# Fitting a nanobody to a Geomicrobium regulatory protein

The target is a regulatory protein from an unclassified Geomicrobium, possibly just one domain of it: MNDKPTNIGFGNIVPGERIISIVHADSAPTKRIVQESKERKMCIDATNGRKTRSIILMDSNHVVLSAIHLRRSAIVLAMNKENI

The binder is a nanobody that starts from this sequence: QVQLQESGGGLVAAGGSLRLSCAASGNTSNIFEMGWYRQAPGKERELVASIITVGIINYADSVKGRFTISRDNAKNTVYLAMASLKPEDTAVYYCAASESLDLGDFRKNPKSIAYWGQGTQVTVSS

Co-folded model of the target and the binder:
Amino acid sequence: MNDKPTNIGFGNIVPGERIISIVHADSAPTKRIVQESKERKMCIDATNGRKTRSIILMDSNHVVLSAIHLRRSAIVLAMNKENI
Amino acid sequence: QVQLQESGGGLVAAGGSLRLSCAASGNTSNIFEMGWYRQAPGKERELVASIITVGIINYADSVKGRFTISRDNAKNTVYLAMASLKPEDTAVYYCAASESLDLGDFRKNPKSIAYWGQGTQVTVSS
């Protein structure tokens, strides 16, 4: 179980074990996921009004928008730490 | 209508601890974010800590490592465990609640926050 806190910008801390994945905000499929999450009131805006750079999928099916470029390698290292 | 009731304030010596509670009642089904603001005499209200239903937390820099926010979703109650208290923590502490999914709304402007408690005094003596 990964319980490392993850800073997603502007002081917002996400429990790392609740993150399913982090993807870049640059693709059309990503934009569709965000729009659908807004329609279902499942989109959490953590950007403080700035451009979305990362999209975080939570185990609760929420989509979290972050203005920080969050790297997959940081998530992979956290998920695999107990195997090393 | 949502009502917020704080408890747990009081007088405590520097270095001491207190635990604040805030219970939400009424039509609480749409409450997403809850947290604490504080206001010292002659100062504006400032964010202390907030937590949303899915566990995303925000702390003011001045309280990181000393204060812990937590939430019991079944009871619609938020708690603030305050440790290593300093005289500068002296303030009226207000519970606040919001239905907004924009986390910046809670932090940017107290006037945008929909629900407030009456406040509880915390006094830290030297």

Numbering runs sequentially along each chain, without an antibody scheme. All structures and binding effects here come from computer modelling, not measurement.

The site combines strand and loop residues. The binder's CDR2 lies along the target's F10 to V14 stretch and reaches R18, H62 and V64, while CDR3 meets K41 to A46. The target's hydrophobic I44 touches all three CDRs.

Each variant is compared with the working design, the best one so far. Residues below are the binder's unless assigned to the target.

## I to L at position 56

What does this swap do to predicted binding strength?

Prediction: It decreases. In CDR2, I56 rests against the target's V14 and V64, but leucine keeps only V14. The two side chains are equal in size, so isoleucine's earlier branch point probably fits this patch better. I56 stays.

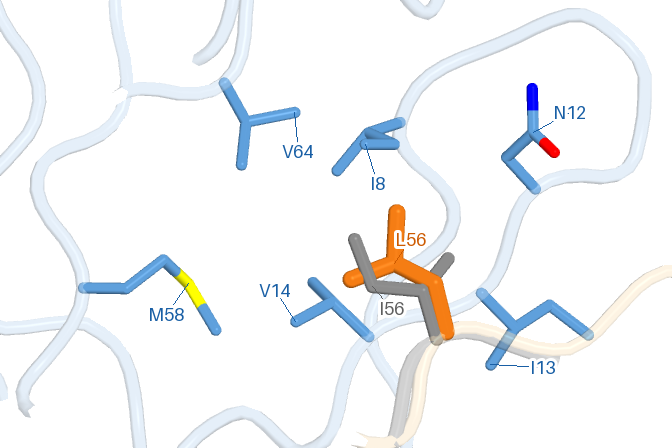
Position 56 changes from I (gray, old) to L (orange, new) near the target's V14 and V64 (blue). Only one of the repeated predictions is pictured each time, with dashes for its possible hydrogen bonds; some don't hold up in repeat predictions, and the text doesn't count them.

## I to D at position 52

With this swap, would we expect a poorer binder?

Prediction: Yes, a far poorer one. I52 in CDR2 touches the target's I44, whereas the aspartate variant has no reliable modelled position on the target. A charge beside that hydrophobic residue is probably costly, since it must shed water without finding a partner. The swap is dropped.

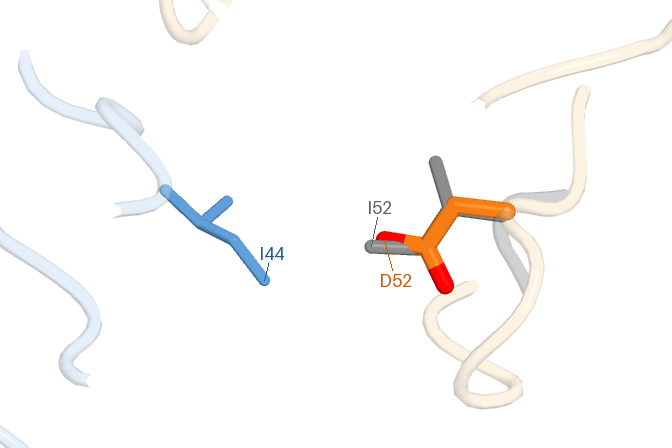
I to D at position 52, laid onto the earlier design's pose beside the target's I44.

## F to M at position 32, N to S at 58, L to Y at 101

Is this variant predicted to bind worse than the working design?

Prediction: Yes, much worse. In CDR1, M32 retains the contact with target I44. In CDR2, S58 trades asparagine's hydrogen bonds to target N12 and the F10 backbone for one to the G11 backbone. In CDR3, Y101 bonds to the target's K41 backbone but leaves I44, which V54 now touches. The losses at 58 or 101 could be responsible, and nothing is kept.

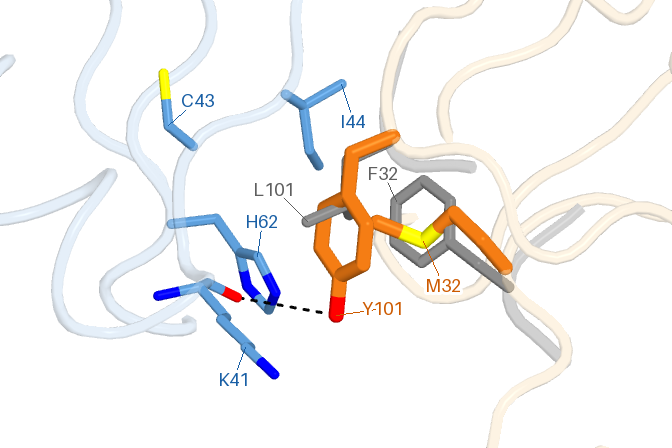
L to Y at position 101 and F to M at 32, with the target's K41, I44 and H62.

## V to F at position 54, I to E at 56, L to V at 101

How would you describe the expected effect on binding?

Prediction: Most likely strongly negative. Originally, V54 in CDR2 touches target H62 and makes a backbone hydrogen bond with R18, while L101 covers target K41 and I44. The variant has no convincing bound arrangement. Charged E56 among the target's valines is one suspect, though the swaps cannot be separated. All are discarded.

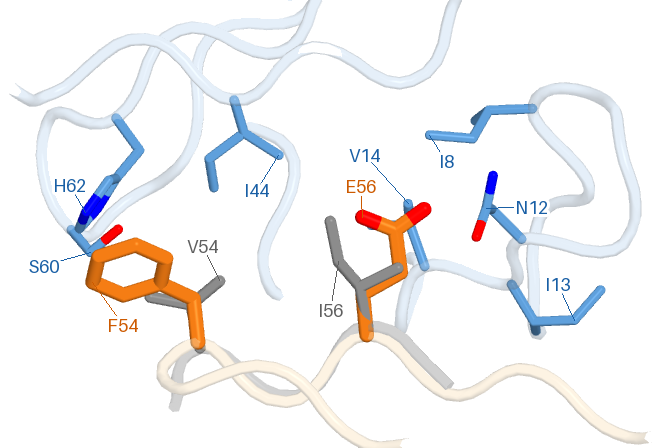
V to F at position 54 and I to E at 56, laid onto the earlier design's pose near the target's V14 and H62.

## N to S at position 30, L to K at 101, D to N at 102

Is this variant predicted to be the better binder?

Prediction: No, it is worse. Position 30 in CDR1 has no lasting target contact either way. In CDR3, N102 removes a negative charge beside target D45, which should help. K101 bonds to the target's K41 backbone, but loses leucine's packing and brings a positive charge near that lysine, possibly outweighing any benefit. The working design stands.

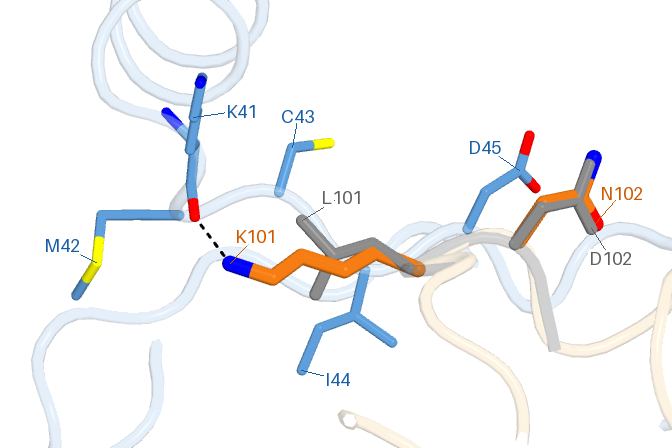
L to K at position 101 and D to N at 102, along the target's K41 to D45.

## I to V at position 52, I to S at 57, L to P at 101

What happens to predicted binding strength with these swaps?

Prediction: It is essentially unaffected. V52 leaves target I44, and P101 leaves both K41 and I44. However, the backbone hydrogen bonds from 57 to target I13 and from 101 to target D45 survive. This suggests that the lost side-chain packing is not indispensable. Without a gain, the swaps are set aside.

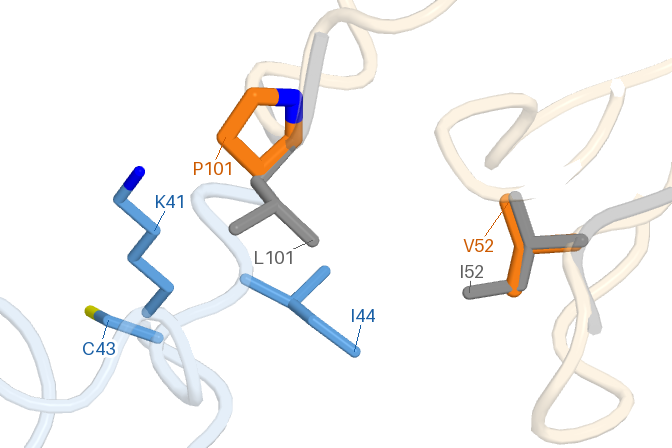
L to P at position 101 and I to V at 52, near the target's K41 and I44.

## V to S at position 54, G to W at 55, D to Y at 102

Would these swaps be expected to make a poorer binder?

Prediction: Yes, far poorer. G55 in CDR2 only grazes the target's I13, P15 and R18, and the variant has no dependable bound pose. Tryptophan may be too bulky there, but S54 near target H62 or Y102 near D45 could also contribute. None is kept.

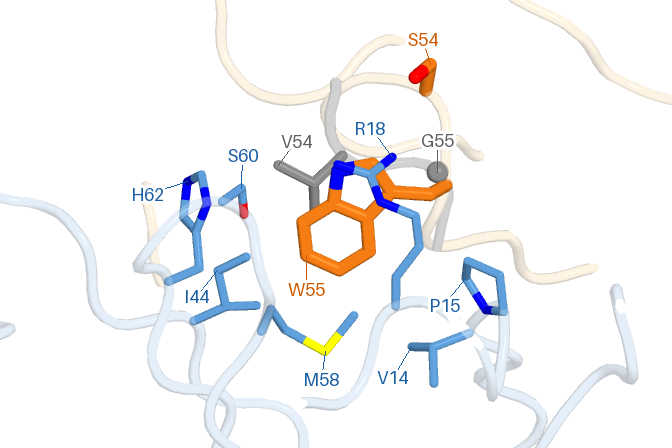
G to W at position 55 and V to S at 54, with the target's P15, R18 and H62.

## L to I at position 101, D to F at 102

Does this variant fall behind the working design in predicted binding?

Prediction: Yes, far behind. The original pair lies against the target's K41, I44 and D45, but the new pair yields no trustworthy complex. A branch close to the backbone at 101, or a ring at 102, might disturb the pairing with target D45. Both are dropped.

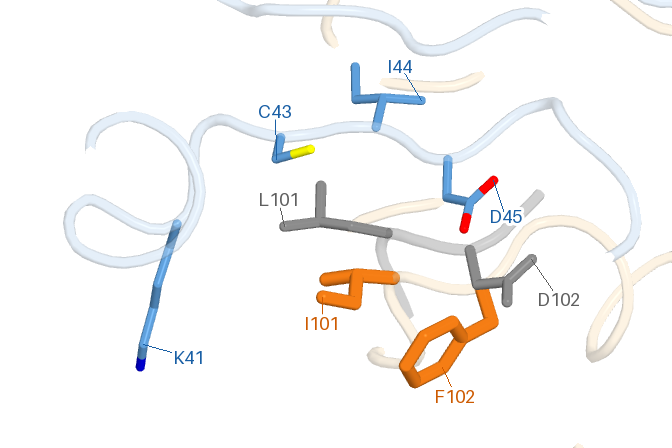
L to I at position 101 and D to F at 102, beside the target's I44 and D45.

## V to H at position 54

How would you rate this swap's predicted impact on binding?

Prediction: Probably negligible. Histidine loses the backbone hydrogen bond with target R18, keeps H62 and adds S60. The gain and loss may cancel at this fairly polar spot. V54 remains.

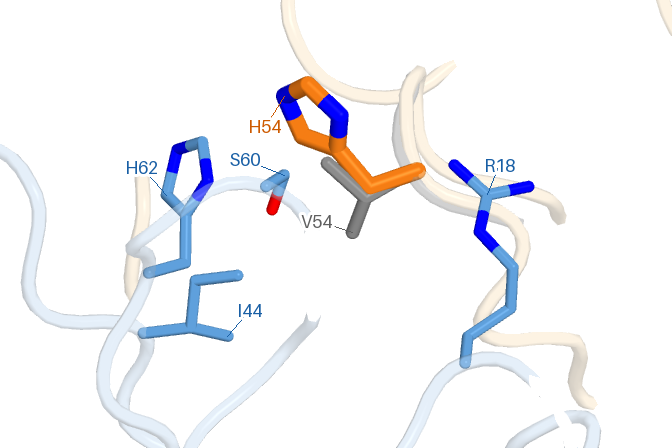
V to H at position 54, among the target's R18, S60 and H62.

## S to T at position 100, R to A at 107, K to N at 108

Is this CDR3 variant expected to bind better?

Prediction: No, about equally well. Position 100 stays out of steady contact, and 108 still just brushes target N48. A107 gives up arginine's packing and hydrogen bond with target F10, so those contacts appear dispensable. The working design is unchanged.

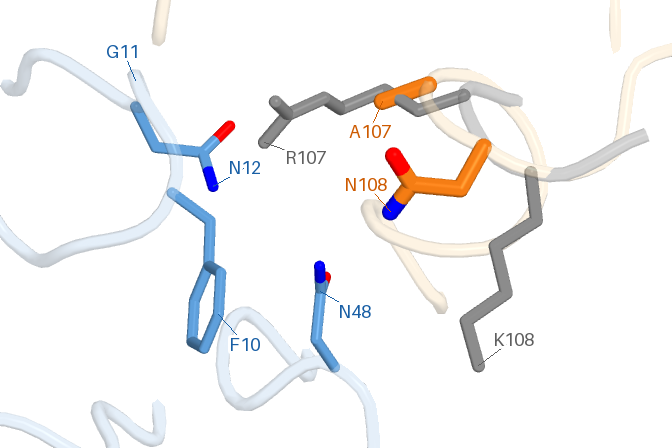
R to A at position 107 and K to N at 108, near the target's F10 and N48.

## I to V at position 56, L to D at 103

Which way does predicted binding strength move?

Prediction: It decreases sharply. L103 in CDR3 sits against the target's I44 and A46 and pairs with the D45 backbone, while the variant finds no credible placement. Aspartate would put a charge on hydrophobic surface next to another acid, a plausible cause, though the shorter V56 may also hurt. Neither is kept.

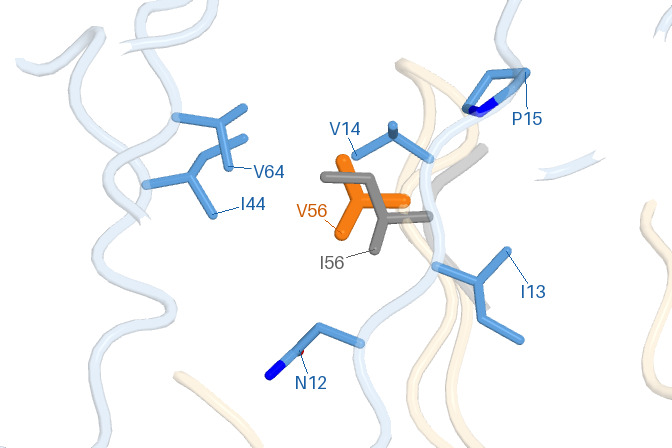
I to V at position 56, near the target's V14, I44 and V64.

## I to S at position 52, N to T at 58, L to W at 101

Would we expect binding to suffer with these swaps?

Prediction: No, it is about as good as before. S52 leaves target I44. T58 loses target F10 and G11 but keeps the hydrogen bond to N12, which L103 now touches too. W101 covers target I44 and H62 and preserves the D45 backbone bond, perhaps offsetting the losses. The swaps are not adopted.

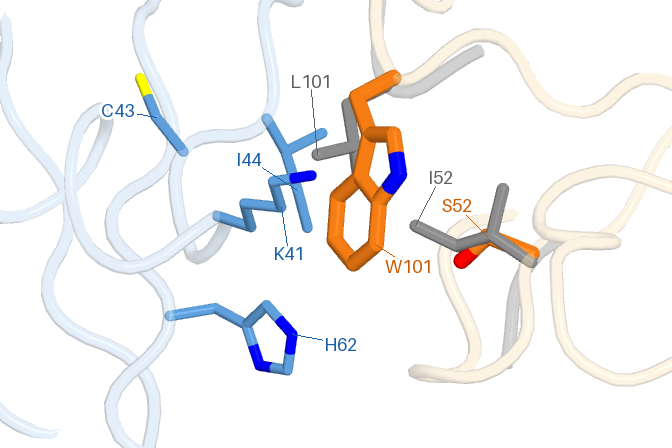
L to W at position 101 and I to S at 52, with the target's I44 and H62.

## I to T at position 57, G to A at 104

Is predicted binding worse than for the working design?

Prediction: No, it is better. T57 keeps the backbone bond to target I13. In CDR3, G104 only skims target D45 and N48, whereas alanine's methyl group settles against N48 and may steady the loop. N58 also gains a bond to the target's G11 backbone. Either swap could be responsible, and both enter the working design.

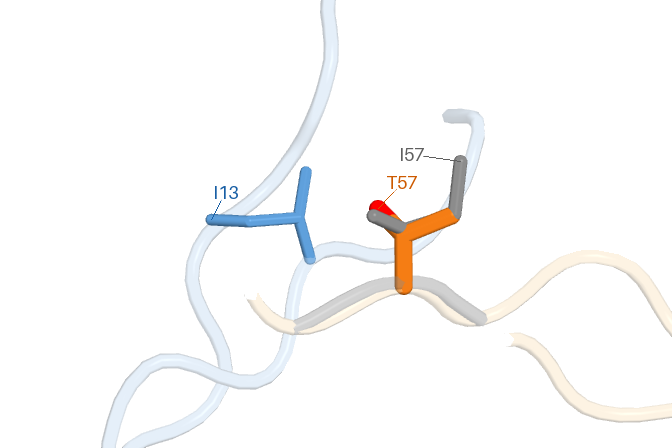
I to T at position 57, beside the target's I13.

## V to A at position 54, N to K at 58, R to K at 107

What effect on binding would you expect here?

Prediction: Most likely a negative one. A54 retains target R18 and H62 but loses M58, which valine touches in the working design. K58 keeps only the bond to target N12, and K107 lets go of F10. Together these losses may loosen the interface, despite L103 reaching target N12. All three swaps are discarded.

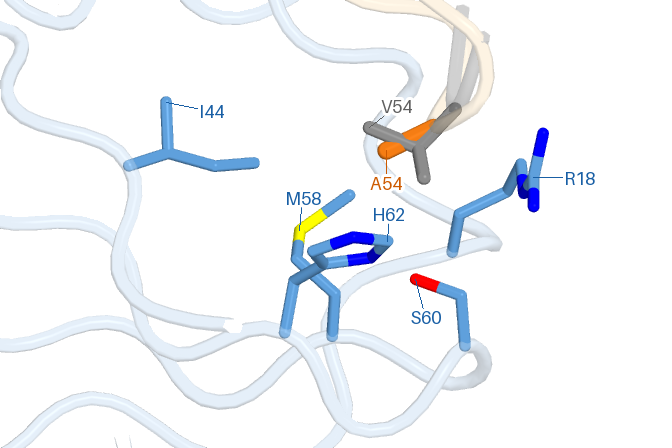
V to A at position 54, near the target's R18, M58 and H62.

## D to N at position 102, R to A at 107, K to R at 108

Does this variant come out ahead in predicted binding?

Prediction: Yes, it is better. N102 stays against target D45 without the like charge. A107 releases target F10, and R108 only lightly touches F10 and N48. L103 gains target N12, while N58 loses its G11 backbone bond. Relief of repulsion is a plausible explanation, but N102 is not isolated and also appears in an earlier, poorer variant with K101. All three are carried forward.

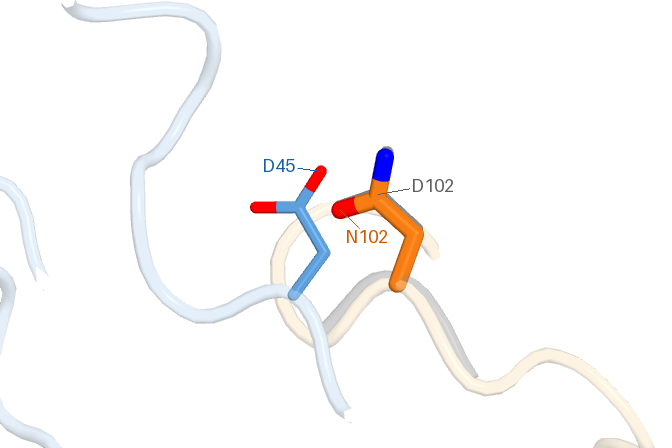
D to N at position 102, next to the target's D45.

## N to P at position 102, A to G at 104, R to G at 108

How does predicted binding strength respond?

Prediction: It drops steeply. P102 is scarcely in contact with target D45, neither glycine holds on to the target, and L101 loses its backbone bond to D45. Proline may distort the loop while the glycines make it floppier. The working design stands.

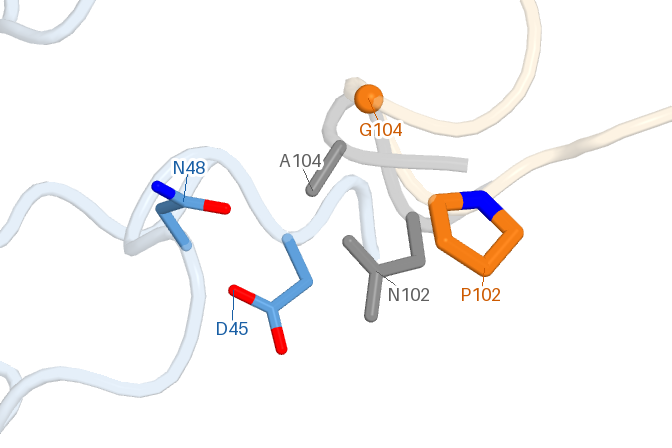
N to P at position 102 and A to G at 104, with the target's D45 and N48.

## D to E at position 105

Would this swap be expected to weaken binding?

Prediction: No, it is about the same. Neither acid makes a lasting target contact from this CDR3 position, and the charge is unchanged. D105 stays.

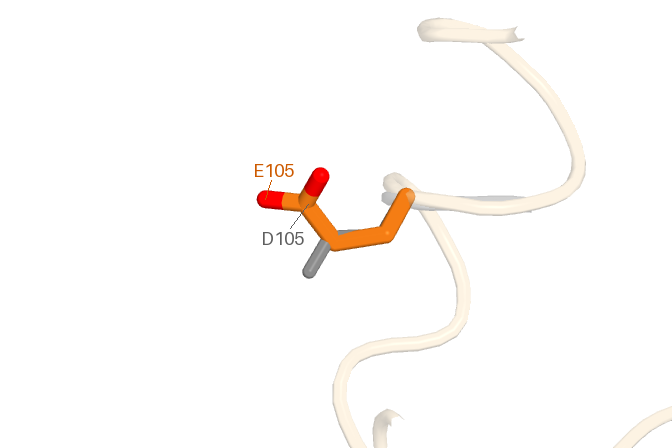
D to E at position 105, with no target residue close enough to draw.

## I to T at position 52

Is this variant predicted to be worse than the working design?

Prediction: No, it is better. Threonine gives up direct contact with target I44. Meanwhile, I56 gains I44 and leaves N12, and V54 picks up target M58. A smaller, uncharged residue may let its neighbors settle closer, although V52 and S52 bring no gain in their combined variants, so size alone may not explain it. The swap is kept.

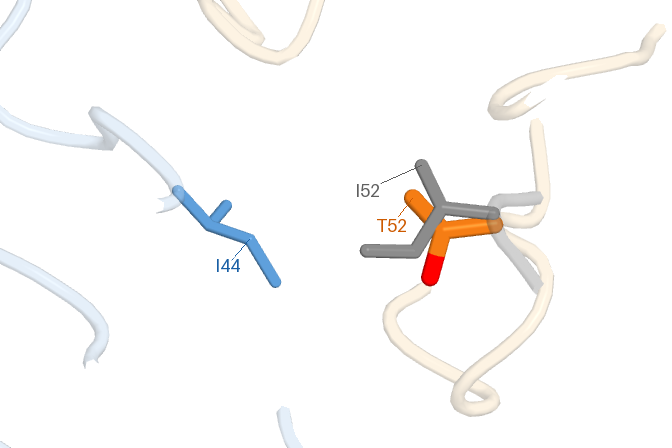
I to T at position 52, near the target's I44.

## What this target wants

The best design carries T52, T57, N102, A104, A107 and R108. It is predicted to bind far better than the starting nanobody, with a confidently modelled interface.

Its sequence is: QVQLQESGGGLVAAGGSLRLSCAASGNTSNIFEMGWYRQAPGKERELVASITTVGITNYADSVKGRFTISRDNAKNTVYLAMASLKPEDTAVYYCAASESLNLADFARNPKSIAYWGQGTQVTVSS

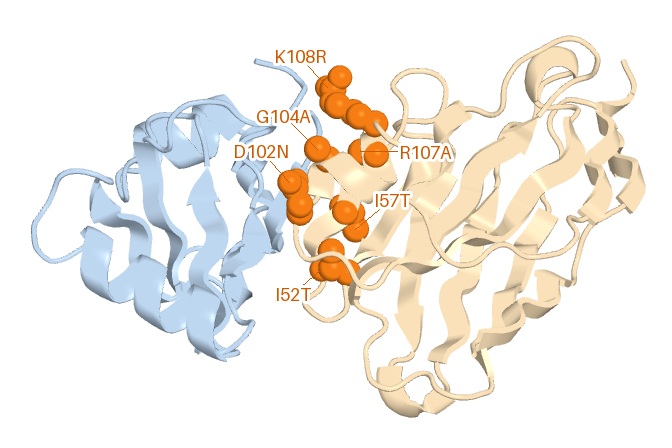
The final complex, with the target pale blue, the binder pale orange and the changed side chains as orange spheres.

The predictions favor hydrophobic cover for the target's I44, supplied by F32, I56, L101 and L103. Isoleucine suits position 56, where it also reaches target V14 and V64. Backbone hydrogen bonds run from 57 to target I13 and from 101 and 103 to target D45, and those at 57 and 101 survive several different side chains.

Around this core, the favored design has valine at 54 against target M58 and H62, with histidine comparable. It uses asparagine at 58 to bond with target N12 and the F10 backbone, neutral asparagine at 102 beside target D45, and alanine at 104 against target N48. Threonine is favored at 52, and 107 appears not to need a long side chain.

The predictions argue against aspartate at 52 and leucine at 56. With less certainty, since these swaps come in groups, they also disfavor charges at 56, 101 or 103, bulk at 55, and aromatic residues or proline at 102.